# Evaluating substitutions in a minibinder against coactosin-like protein

The target was an arthropod coactosin-like protein, or possibly one domain of it.

Target sequence: MTADVQVQEEVVRRVMSMTQIDRDGLRDAYSEVRDDKTEISWAVLKYEGSQVMVAAKGEAFEDFKSQFSEDERAFAYIRLQTGDEMSKRSKFLLVTWVGLGVSPIKKAMMSTDKALVKEILANFSVELTLESMEELDIEVFRQELVKAGGANYGTGIRE

Starting binder sequence: SGPLRRFAETINDNGRPITVDVEIPEDDEPQQDDFLEAMEFARENDLSADELISLFEATAFVNPEFRPFLERVIQAVRRAAAQ

Structure prediction before any mutation:
Amino acid sequence: MTADVQVQEEVVRRVMSMTQIDRDGLRDAYSEVRDDKTEISWAVLKYEGSQVMVAAKGEAFEDFKSQFSEDERAFAYIRLQTGDEMSKRSKFLLVTWVGLGVSPIKKAMMSTDKALVKEILANFSVELTLESMEELDIEVFRQELVKAGGANYGTGIRE
Amino acid sequence: SGPLRRFAETINDNGRPITVDVEIPEDDEPQQDDFLEAMEFARENDLSADELISLFEATAFVNPEFRPFLERVIQAVRRAAAQ
Repeated sequence: MTADVQVQEEVVRRVMSMTQIDRDGLRDAYSEVRDDKTEISWAVLKYEGSQVMVAAKGEAFEDFKSQFSEDERAFAYIRLQTGDEMSKRSKFLLVTWVGLGVSPIKKAMMSTDKALVKEILANFSVELTLESMEELDIEVFRQELVKAGGANYGTGIRE
Repeated sequence: SGPLRRFAETINDNGRPITVDVEIPEDDEPQQDDFLEAMEFARENDLSADELISLFEATAFVNPEFRPFLERVIQAVRRAAAQ
């Protein structure tokens, strides 16, 4: 076994070189979700072979939930409104979905691939890693946004 | 402790077929599934033996609870490549 630091750097480079990102597709979806004037409030990214690409876009949260399954990996970017009627604000979440049936190797690939996805889906208030359908709950998402935005501890990217 | 099952899976190492051979307990279905899926991933992406070893090292780093199993598989890949 090689030294941990050198192995990490070399292995990260090799793993990142195996995965392709449809950068234009992700960029377009990112812009659509951030634009309050569009009907699109979420985008789901999936693997097609070794490529991460936009698999679905939509507005209804129930359609968003239907994108995820226990045997799949996915990323998602979603806009939700927070606040009251007089001060509603759009907030954004980055979701990493790791189905419970996903192998350790595919899970490890997602960890490095997430860095590439974040280069494009760069601005969000909350980051969630989810593995169960129970966690796909719009009120849970809103609670996470409130927690991230409501304290003087600053707004951080949540891992 | 329990009986072991032998798994032999062929991958393409830079144009040369090699057979990766491991023994996994019969009652450890998660490890069996992980091995088979890793071999299928290697075939789907045409990973060489060196690339597969690097992937397993990365996986062991991210998921240290799998390290003992992954180190055994890494040694099996090295053996297959050396024949």

Every structure here was predicted, and every statement about binding was inferred from those models, not measured.

## D34W and E71L

The first candidate replaced two acidic binder residues, Asp34 in helix 1 and Glu71 in helix 3, with hydrophobic ones. Their contacts were unknown, because the starting design could not be placed reliably on the target. The pair was expected to reduce affinity, so the starting design remained the template, the best design so far. The candidate's placement was also uncertain, leaving no structural explanation.

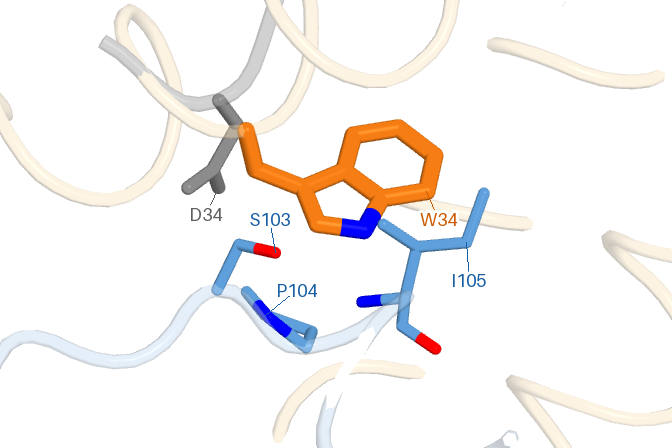
D34W near target Ser103, Pro104 and Ile105, with the old side chain gray, the new one orange and target residues blue. These views use one predicted model apiece and draw its polar contacts as dashes; a bond that most other predictions lack is treated as absent in the text.

## F66H

Binder Phe66, in helix 3 and likewise without assignable contacts, became histidine. The result was a predicted gain, and this candidate became the template. The binder now adopted a well-defined pose, with His66 against target Pro104. A smaller, more polar ring may have suited this site better.

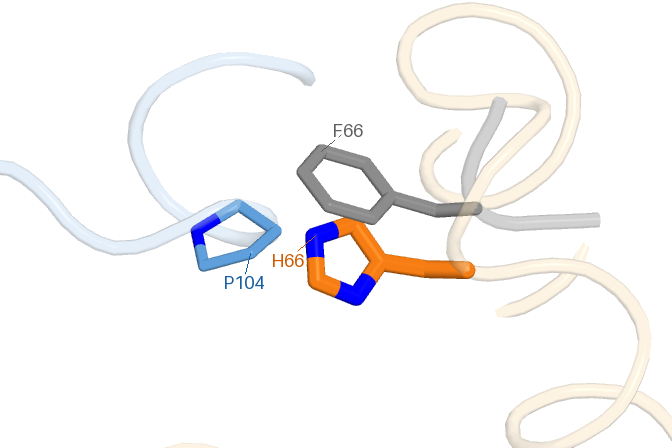
F66H beside target Pro104.

## F61E and H66Y

In the template, Phe61 of helix 2 rested on target Gln8, and His66 on target Pro104. With glutamate and tyrosine in their places, the candidate was less likely to bind, by the model, and its pose became uncertain. Either losing the ring at 61 or enlarging the one at 66 could have been responsible.

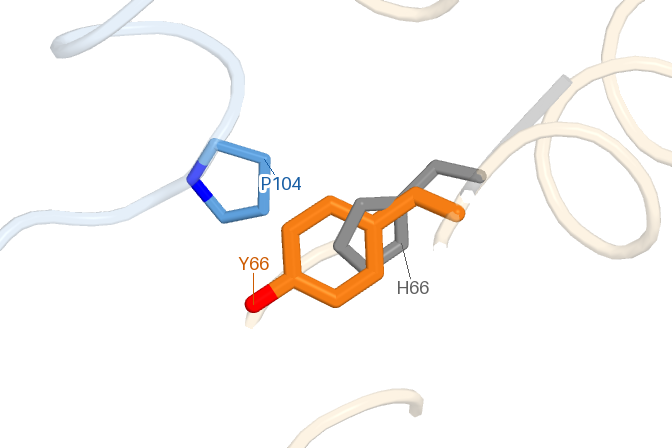
H66Y beside target Pro104.

## T59V and F61E

This candidate again replaced the binder ring next to target Gln8, and also changed Thr59 in helix 2, which touched target Pro104, Ile105 and Ala108. It was predicted to bind worse. No reliable pose emerged, and the effects of the two substitutions could not be separated.

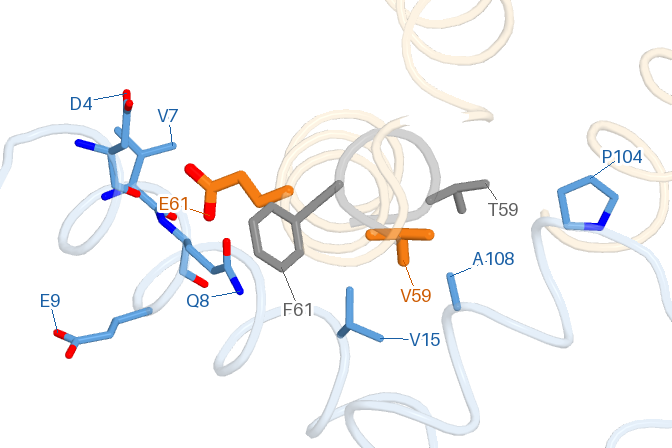
T59V and F61E overlaid on the template's pose, near target residues including Gln8, Pro104 and Ala108.

## T59V

Binder Thr59, against target Pro104, Ile105 and Ala108, was next changed alone. This was a predicted loss, again without a dependable pose. Valine has nearly threonine's shape but carries a methyl in place of the hydroxyl, so the hydroxyl probably mattered, although it showed no hydrogen bond to the target.

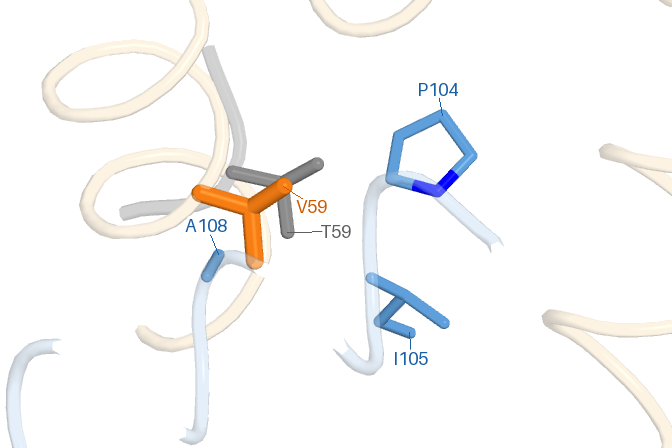
T59V overlaid on the template's pose, with target Pro104, Ile105 and Ala108.

## F61Y

Tyrosine added a hydroxyl to binder Phe61, the neighbor of target Gln8. Predicted affinity was essentially unchanged, and the template was retained. Tyr61 still lay against Gln8, suggesting that either ring could serve.

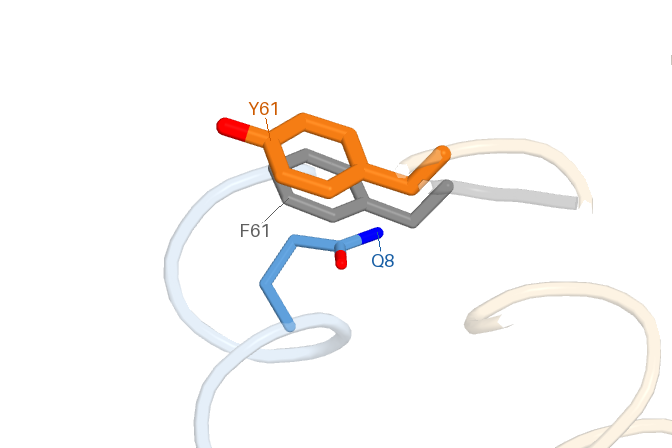
F61Y next to target Gln8.

## D50A and A58M

Two residues of binder helix 2 changed together: Asp50, which grazed target Arg14, and Ala58, which just reached target Val11 and Ala108. The pair was expected to enhance affinity and was carried forward.

Ala50 made no consistent contact, while Met58 settled against Ala108. Target Arg14 gained a backbone hydrogen bond with binder Asp46 and packing with binder Glu51. Methionine may have filled spare room, or removing aspartate may have let Arg14 find other partners.

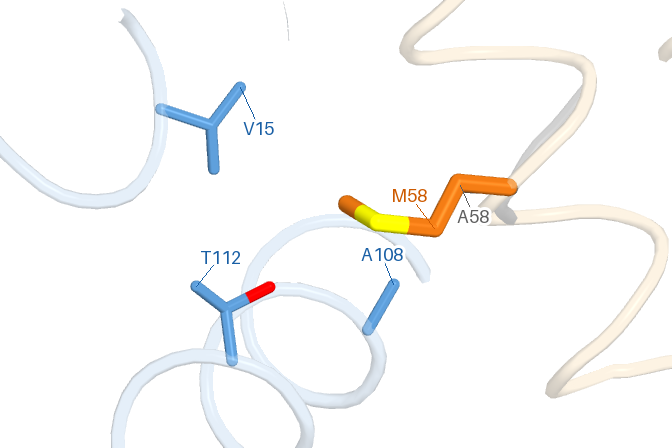
A58M with target Val15, Ala108 and Thr112, the previous binder overlaid on the new pose.

## E37L and V62Q

Binder Glu37, in helix 1, hydrogen-bonded to target Ser103, and Val62, in helix 2, sat against target Ala108. Substituting leucine and glutamine brought a large predicted loss. The model could no longer place the binder with confidence. Leucine cannot form a side-chain hydrogen bond, and glutamine put a polar group at a nonpolar contact, so both were plausible causes.

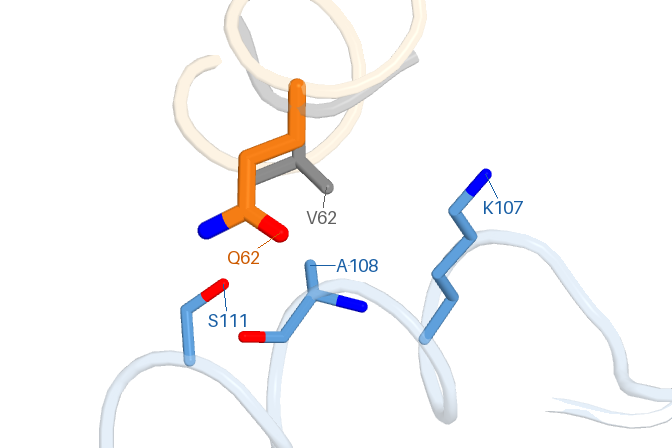
V62Q overlaid on the template's pose, near target Lys107, Ala108 and Ser111.

## N45D and V62W

Asn45, in binder helix 1, made a backbone hydrogen bond with target Arg14 and touched target Met18. It became aspartate, while binder Val62, on target Ala108, became tryptophan. The candidate was expected to be a weaker binder.

Asp45 had no stable contact, and Trp62 lay on target Ser111. The hydrogen bonds from binder Glu37 and Asp46 also disappeared. The bulky ring or the new charge may have shifted the binder.

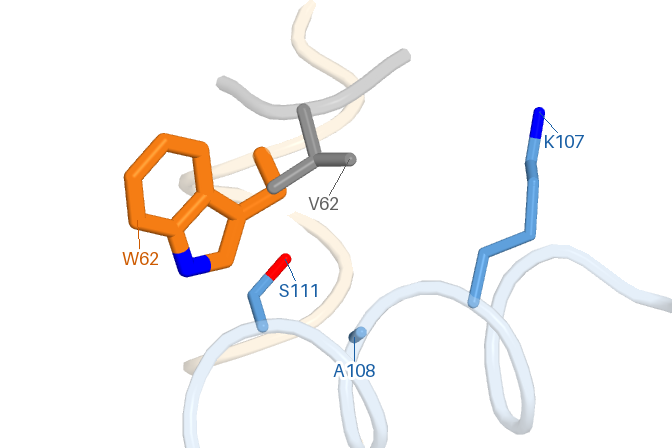
V62W with target Lys107, Ala108 and Ser111.

## M58E

Glutamate replaced binder Met58, which leaned on target Ala108. The model judged this candidate less likely to bind. Glu58 only brushed target Ala108 and Ser111, and binder Asn45 and Asp46 lost their backbone hydrogen bonds with target Arg14. A carboxylate was probably a poor match for this largely nonpolar patch.

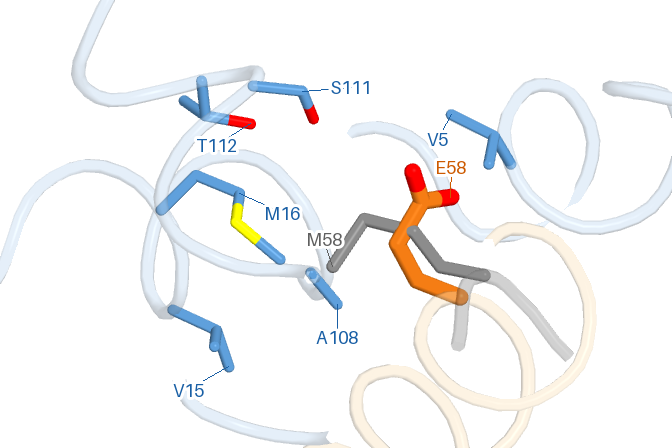
M58E among target residues including Ala108, Ser111 and Thr112.

## A38L

Ala38, in binder helix 1, made only glancing contact with target Ile105. Enlarging it to leucine was expected to reduce affinity. Leu38 did pack against Ile105, so the contacts did not explain the result; an added contact need not mean a better fit.

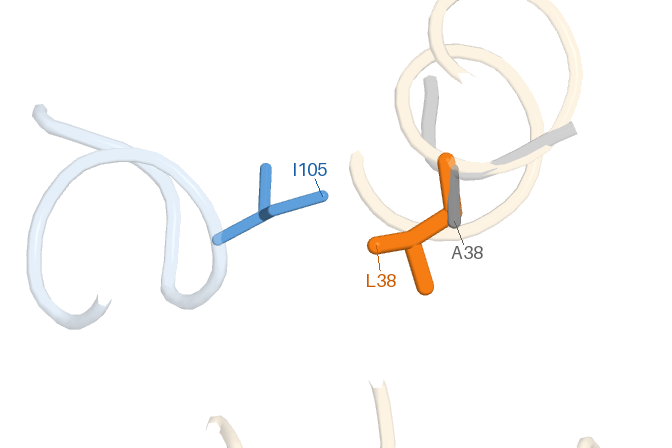
A38L beside target Ile105.

## N45W

Binder Asn45, with its backbone hydrogen bond to target Arg14 and its contact with target Met18, became tryptophan. The candidate was predicted to bind about as well as the template and was not adopted. Trp45 preserved both interactions, but binder Leu47 lost contact with Met18, so the ring may simply have traded one contact for another.

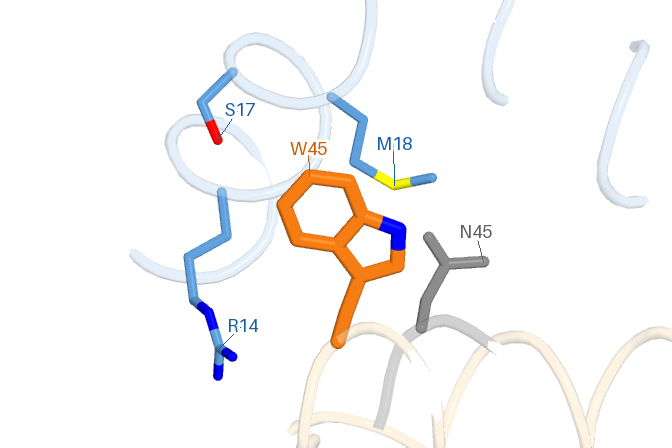
N45W near target Arg14, Ser17 and Met18.

## F41M

Phe41, in binder helix 1, lay against target Met18 and Met109. Changing it to methionine produced a large predicted gain and a new template. Met41 kept both partners and also reached target Ile105. Its flexible chain probably followed this hydrophobic surface more closely than a rigid ring could.

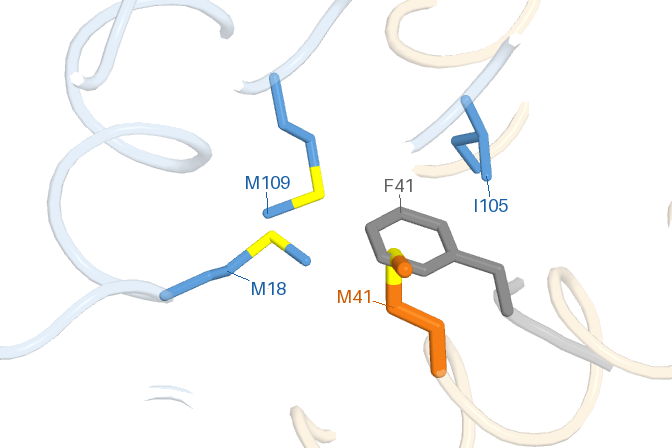
F41M with target Met18, Ile105 and Met109.

## D34L

Leucine replaced binder Asp34, which touched target Pro104. Expected affinity hardly moved, and the template kept aspartate. Leu34 contacted target Ile105 instead. Binder Glu51 gained target Val11, but other packing was lost, including binder Thr59 on target Ala108, so the changes may have offset each other.

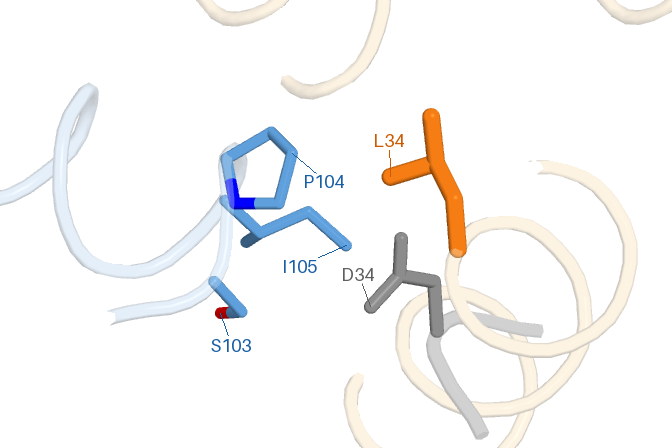
D34L near target Ser103, Pro104 and Ile105.

## S54V and F56M

In binder helix 2, Ser54 touched target Val11, while Phe56 had no consistent partner. With valine and methionine there, the candidate was expected to be a stronger binder, and it became the template.

Val54 contacted target Val11, Val12 and Val15, and Met56 reached target Ile105. Binder Ala50 and Glu51 also gained packing on the valine patch, although Met58 lost target Val15 and Ala108. Better hydrophobic coverage was a likely reason, but neither substitution was tested alone.

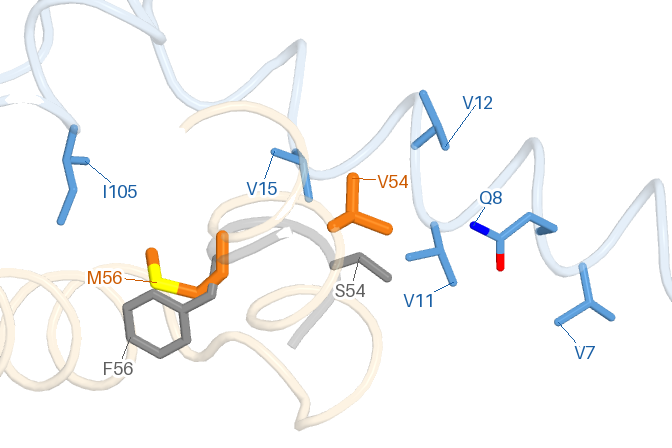
S54V and F56M with target residues including Val11, Val12, Val15 and Ile105.

## E37D and A38Q

Binder Glu37 hydrogen-bonded to target Ser103, lay against Ile105 and formed a salt bridge with Lys106, while binder Ala38 skimmed Ile105. The candidate carrying aspartate and glutamine was predicted to bind worse.

Asp37 kept the hydrogen bond but lost the salt bridge and the Ile105 contact. Gln38 packed against Ile105, which binder Met56 no longer reached. Aspartate may have been too short, or glutamine may have crowded the site.

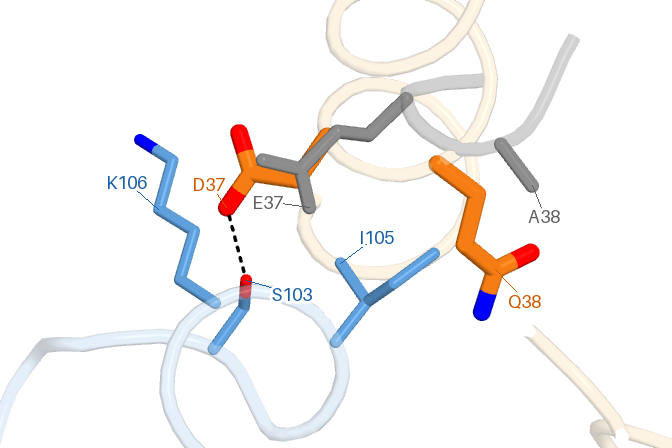
E37D and A38Q near target Ser103, Ile105 and Lys106.

## L55F

Leu55, in binder helix 2, bridged target Val15 and Ile105. Phenylalanine there was expected to reduce affinity. Phe55 kept both contacts and added target Met109, but binder Met41, Leu47 and Ala50 lost their packing on target Ile105, Met18 and Val11, respectively. Binder Glu51 also came near the like-charged target Glu10. The ring probably made room at its neighbors' expense.

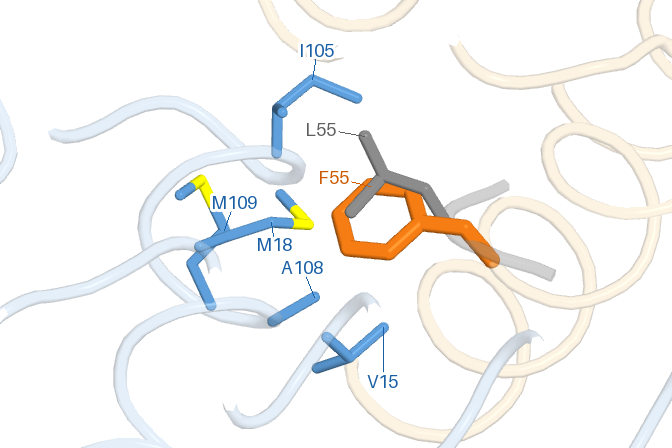
L55F among target Val15, Met18, Ile105, Ala108 and Met109.

## The final design

The best design overall carried F41M, D50A, S54V, F56M, A58M and F66H. It was predicted to bind far better than the starting design, with a confidently modelled interface.

Final binder sequence: SGPLRRFAETINDNGRPITVDVEIPEDDEPQQDDFLEAMEMARENDLSAAELIVLMEMTAFVNPEHRPFLERVIQAVRRAAAQ

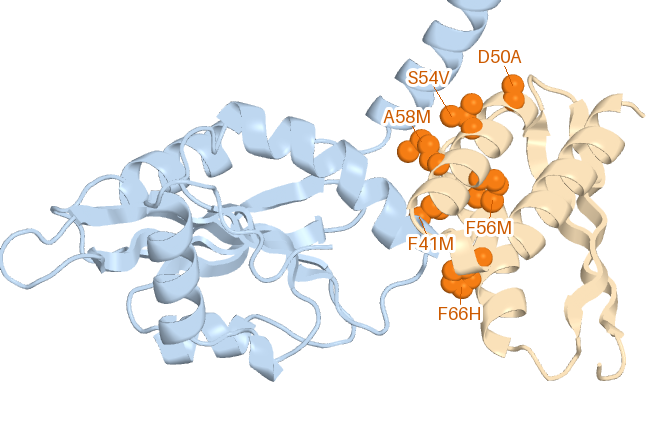
The whole final complex, with the target pale blue, the binder pale orange and side chains that differ from the start as orange spheres.

## What the predictions favored

The predictions favored covering the target's hydrophobic surface, formed by Val11, Val12, Val15, Met18, Pro104, Ile105, Ala108 and Met109, with aliphatic or flexible side chains. Binder Met41 had the clearest individual support, and Leu55 outperformed phenylalanine. Ala50 with Met58, and Val54 with Met56, were favored as pairs, while Val62 covered target Lys107 and Ala108.

Polar residues framed this core. Binder Glu37 reached target Ser103 and Lys106. Target Arg14 formed a salt bridge with binder Glu51 and backbone hydrogen bonds with Asn45 and Asp46. Around target Pro104, the model preferred threonine to valine at binder position 59 and histidine to phenylalanine at 66, while binder Asn63 hydrogen-bonded to the proline's backbone. Binder positions 34, 45 and 61 tolerated leucine, tryptophan and tyrosine, respectively.

The predictions argued against extra bulk at binder positions 38 and 55, a negative charge at 58, and removing the hydroxyl at 59. More tentatively, because these substitutions came only in pairs, they also disfavored leucine or aspartate at 37, glutamate at 61, and glutamine or tryptophan at 62.